Side-chain replacements in a minibinder against the XerD-like core-binding domain

The target is the core-binding (CB) domain of a XerD-like tyrosine recombinase from Streptococcus pneumoniae. The site is a mostly helical surface where nonpolar and aromatic side chains lie among polar ones.

Target sequence: MRDRISAFLEEKQGLSVNSKQSYKYDLEQFLDMVGERISETSLKIYQAQLANLKISAQKRKISACNQFLYFLY

Starting binder, 90 residues: SEEEEEEVYSDKEIKKIIKVIAKKVKKGRKKLEKKEGLSNSGINDAAWSLIGVRAKIIEVAPSAKDPKDKKELRKLMKEAHSLTNELLAD

Nothing here is assayed, and all structures and effects on binding are model predictions. The binder meets the site with helices 3 and 4. Each design makes one or more replacements in the binder and is compared with the parent, the best design up to that point.

The first design, W48V, replaces a helix 3 tryptophan that lies against target Y46, Q47, L50, I62 and C65. Computed against the parent, it is negative for binding. Valine reaches target L43, Q47 and I62 but not Y46, L50 or C65, and is probably too small to cover this broad patch.

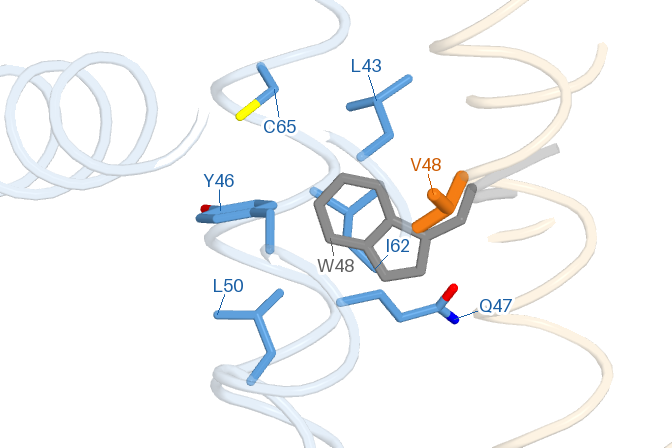
W48V, with the old side chain in gray, the new one in orange, and target L43, Y46, Q47, L50, I62 and C65 in blue. Each close-up shows one of several predicted models, with close polar atoms joined by dashes; the text goes by what most predictions agree on, which may be fewer bonds.

E4Y replaces a helix 1 glutamate that has no lasting contact with the target. No effect on the interaction is predicted. Tyrosine makes no stable contact either, as suits a position away from the site.

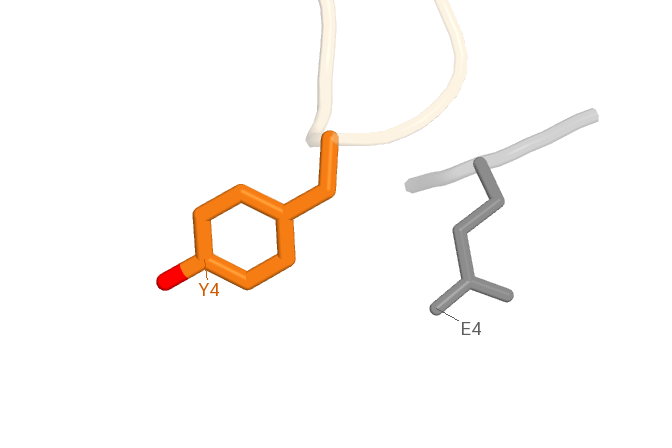
E4Y, with the old binder overlaid on the new pose and no target residue near enough to draw.

The next design combines E6G, S49D, K56M and I58L. Of the old residues only I58, in helix 3, engages the target, at L69 and Y73. Predicted binding improves, and this design becomes the parent. Binder D49 forms a salt bridge with target K44, and binder L58 extends its nonpolar contacts to target L72. Either could explain the gain, but neither is tested alone.

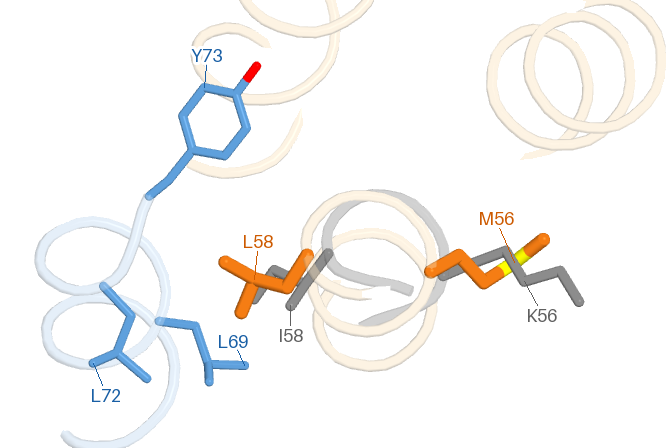
I58L and K56M, with target L69, L72 and Y73.

L88M replaces a helix 4 leucine that rests against target K59, I62 and S63. The change is predicted to hurt binding. Methionine keeps K59 and I62 but loses S63, so its flexible, unbranched chain may fit this spot less closely.

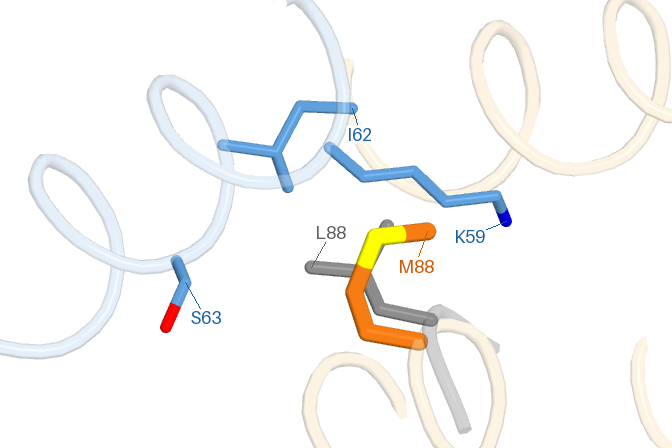
L88M, with target K59, I62 and S63.

H81M replaces a helix 4 histidine that hydrogen-bonds to target N66 through both backbone and side chain, and also contacts target Q67 and Y70. It likely disfavors complex formation, by a large margin. Methionine retains only Y70, and the loss of the hold on N66 is a plausible cause.

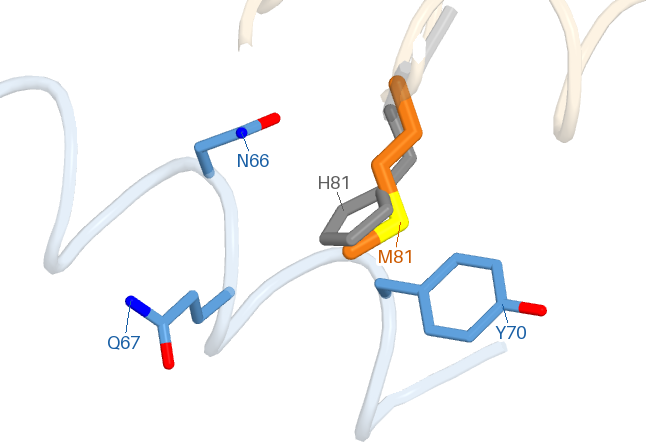
H81M, with target N66, Q67 and Y70.

H81Y puts a larger ring in place of the same histidine. Predicted binding is about unchanged, and the parent stays. Tyrosine gives up the side-chain hydrogen bond but keeps the backbone bond and the contacts with target N66, Q67 and Y70. A flat ring that preserves this fit may matter more than histidine's own hydrogen bond.

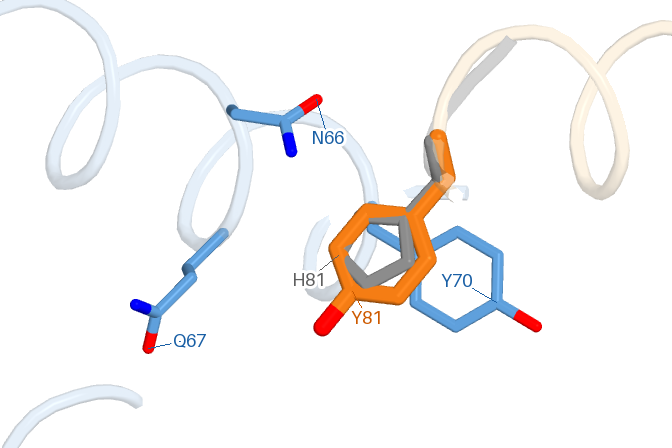
H81Y, with target N66, Q67 and Y70.

A80P replaces a helix 4 alanine that only grazes target N66. The computed result is negative for binding. Proline is just as peripheral, while binder I51 loses target C65. Lacking a backbone NH, proline may distort the helix beside binder H81.

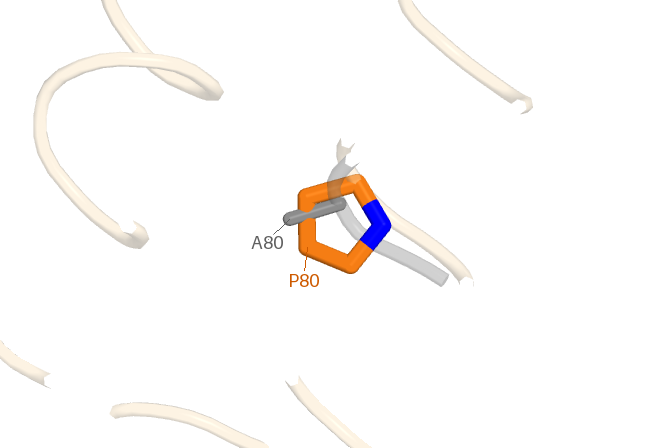
A80P, with no target residue near enough to draw.

N44V replaces a helix 3 asparagine that hydrogen-bonds to target Q58 and touches target I62. The modelled effect on the interaction is favorable, and this design becomes the parent. Valine keeps I62 and gives up the hydrogen bond. A compact nonpolar group probably suits the isoleucine better, and an exposed hydrogen bond may be worth little when water can substitute.

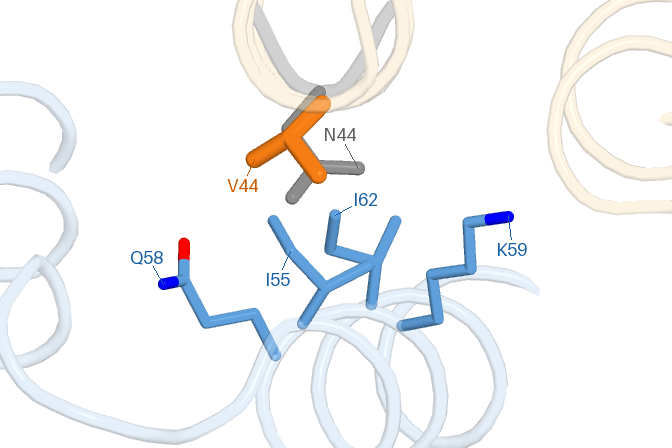
N44V, with target I55, Q58, K59 and I62.

I51L replaces a helix 3 isoleucine seated among target L43, I62, C65 and N66. Predicted binding suffers. Leucine trades I62 for target L69, binder W48 loses target C65, and binder D45 loses its hydrogen bond to target Q47. The two side chains are the same size, so the different branching probably unsettles the neighboring contacts.

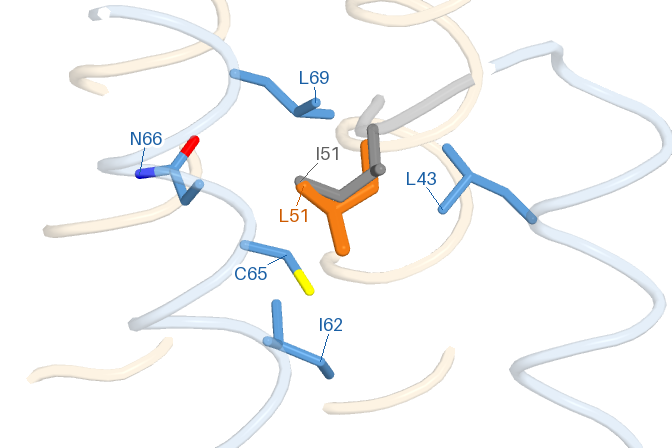
I51L, with target L43, I62, C65, N66 and L69.

E59D shortens a helix 3 glutamate that lies along target R37 and forms a salt bridge with it. The change is computed to be neutral for binding and is not kept. Aspartate preserves the salt bridge, suggesting that either length can supply the charge.

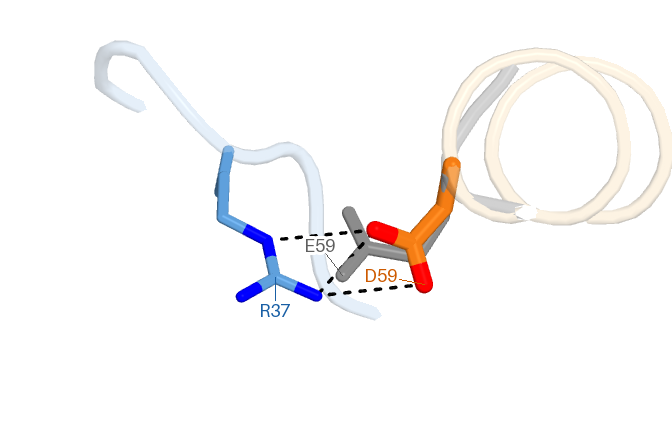
E59D, with target R37.

V44Q replaces the valine that contacts target I62. It likely disfavors complex formation. Glutamine touches target Q58 and I62 but forms no hydrogen bond. Both amides tried here fare worse than valine, consistent with a preference for a small nonpolar side chain.

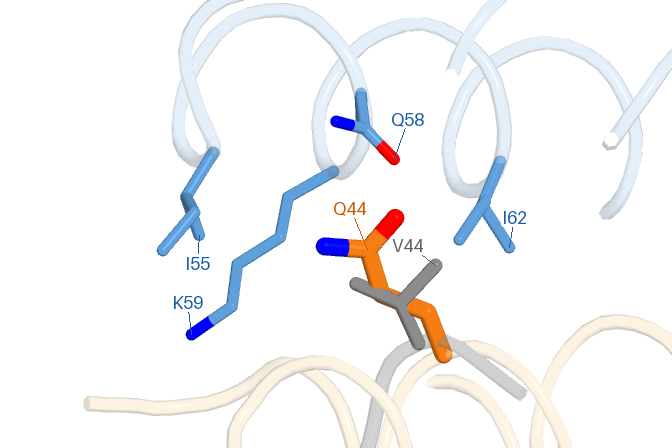
V44Q, with target I55, Q58, K59 and I62.

Y9F, A47F, R54W and H81L come together. Binder Y9 is a loop residue off the interface, A47 touches target I62, R54 contacts target L69, and R54 and H81 both hydrogen-bond to target N66. Predicted binding is greatly reduced, and the model cannot place the binder with confidence. Crowding by the new rings and loss of polar partners for N66 are possible causes, but there are no reliable contacts to judge by.

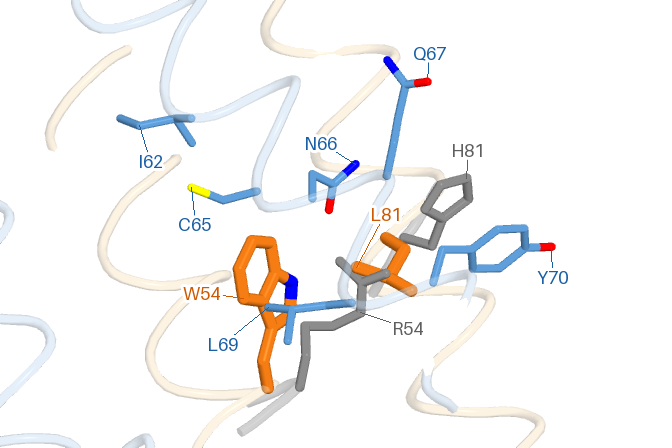
R54W and H81L, with target I62, C65, N66, Q67, L69 and Y70.

Another design combines Y9K, M56R, L73F and K78R. Binder Y9 and M56 have no lasting target contacts, while binder L73 and K78 just brush target Y73 and Y70, respectively. The computed result is negative for binding. Binder R78 now rests on target Y70 and binder R56 grazes target E40, but binder D90 loses its salt bridge with target K59. That loss may contribute, though no single replacement can be blamed.

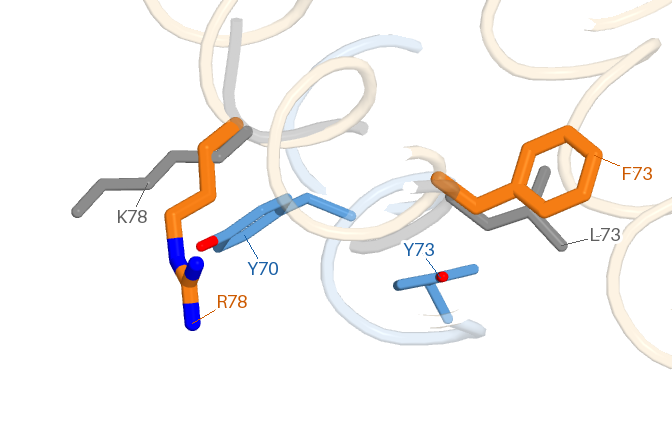
K78R and L73F, with target Y70 and Y73.

A80K puts a long, charged side chain in place of the alanine at the edge of target N66. The predicted effect is strongly unfavorable. Lysine itself hardly meets the target, yet binder A47 and I51 lose target I62, and binder W48 loses target C65. Together with the proline result, this suggests that a small, helix-favoring residue here keeps the binding helices properly arranged.

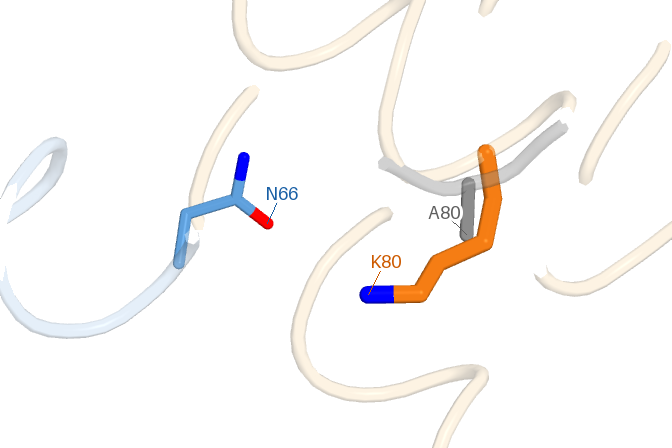
A80K, with target N66.

S1P, A55R, H81L and L88I are made together. Binder S1 is off the interface, A55 touches target I38, H81 engages target N66 and Y70, and L88 meets target K59, I62 and S63. Predicted binding suffers greatly. Binder I88 keeps the leucine's contacts, while L81 keeps the backbone bond to N66 but not the side-chain bond. Binder R55 reaches target M1 and the E36 backbone, but brings its positive charge close to target R37. Repulsion and the missing ring at binder position 81 are both plausible causes, and neither is isolated.

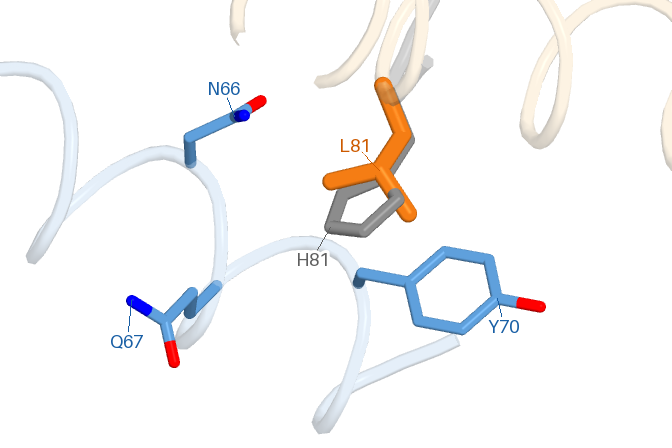
H81L, with target N66, Q67 and Y70.

R54Q replaces a helix 3 arginine that contacts target L69 and hydrogen-bonds to the side chain and backbone of target N66. The change is predicted to help binding, and this design becomes the parent. Glutamine keeps L69 and the side-chain bond, while binder H81 now bonds to the N66 backbone. Binder V44 also gains target I55, and binder K78 gains target Y70. A shorter, neutral side chain may let both helices settle more closely.

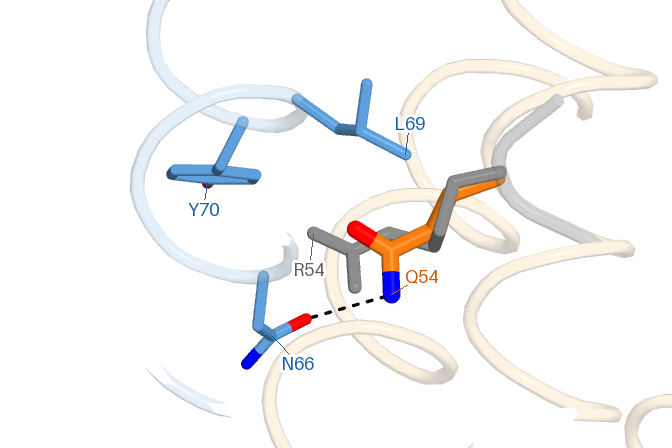
R54Q, with target N66, L69 and Y70.

The next design combines G52A, Q54M, H81F and S82N. Binder G52 skims target L43, Q54 and H81 hydrogen-bond to target N66, and S82 has no stable contact. It likely leaves complex formation about unaffected and is not kept. Binder M54 and F81 lose the side-chain hydrogen bonds, but between them cover target N66, Q67, L69 and Y70. Added nonpolar contact may offset the lost bonds, and the tolerance of a ring at binder position 81 echoes H81Y.

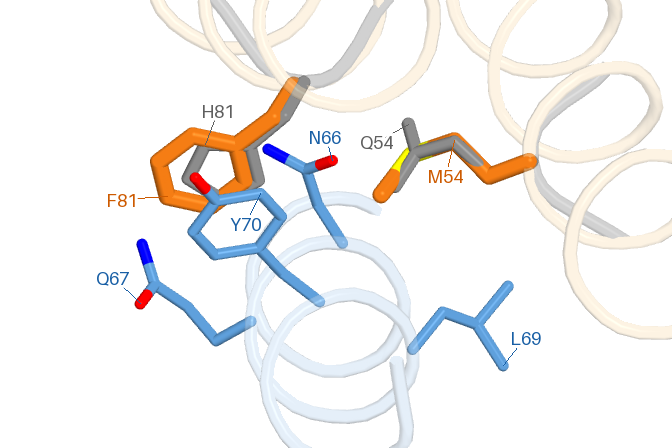
H81F and Q54M, with target N66, Q67, L69 and Y70.

L88Y puts an aromatic ring in place of the leucine against target K59, I62 and S63. Predicted binding is reduced. Like methionine, tyrosine loses S63, and the salt bridge from binder D90 to target K59 also disappears. The ring is probably too bulky for this spot.

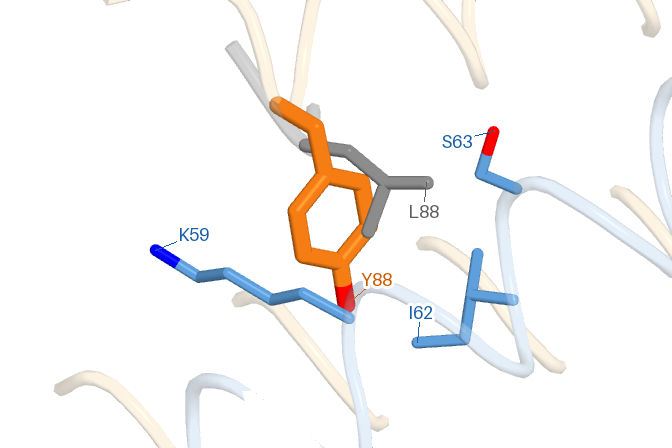
L88Y, with target K59, I62 and S63.

A61G replaces a helix 3 alanine that only lightly touches target Y73. The computed result is flat for binding, and the parent stays. Glycine loses that marginal contact, which appears to contribute little.

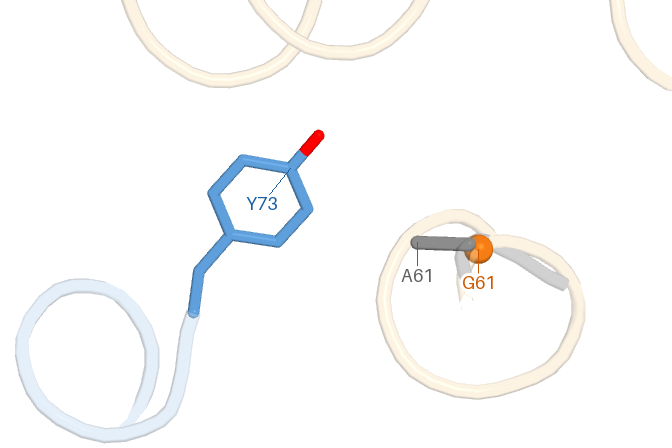
A61G, with target Y73.

The best design overall carries E6G, N44V, S49D, R54Q, K56M and I58L. Its predicted binding is far better than that of the starting binder, and its interface is modelled with confidence.

Final binder: SEEEEGEVYSDKEIKKIIKVIAKKVKKGRKKLEKKEGLSNSGIVDAAWDLIGVQAMILEVAPSAKDPKDKKELRKLMKEAHSLTNELLAD

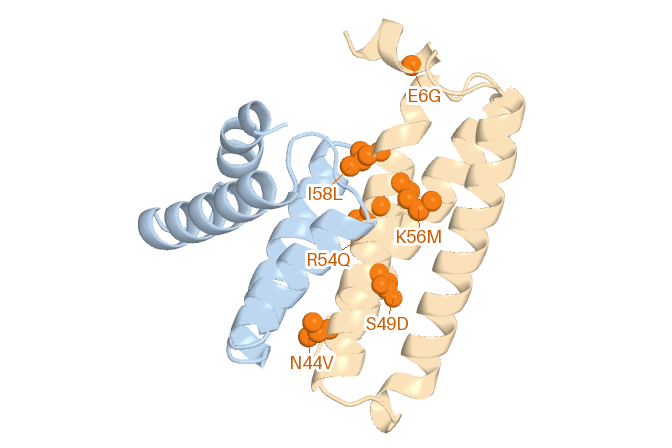
The whole final complex, with the target in pale blue, the binder in pale orange, and side chains that differ from the start as orange spheres.

The predictions favor a closely fitted nonpolar core around target L43, I62 and C65. On the binder this means a large aromatic residue at 48, isoleucine at 51, a small nonpolar residue such as valine at 44, and leucine at 88. At target N66 they favor glutamine over arginine at binder position 54, and a flat ring at 81 that also lies against target Y70, with histidine and tyrosine about equal. The best design also sets binder L58 against target L69, L72 and Y73, and pairs binder D49, E59 and D90 with target K44, R37 and K59, respectively, although the separate worth of these contacts is not established.

The predictions argue against shrinking binder W48, an amide at 44, leucine at 51, methionine at 81, methionine or tyrosine at 88, and proline or lysine in place of A80. On weaker evidence from combined replacements, they also discourage positive charge near target R37 and bulky rings at binder positions 47 and 54.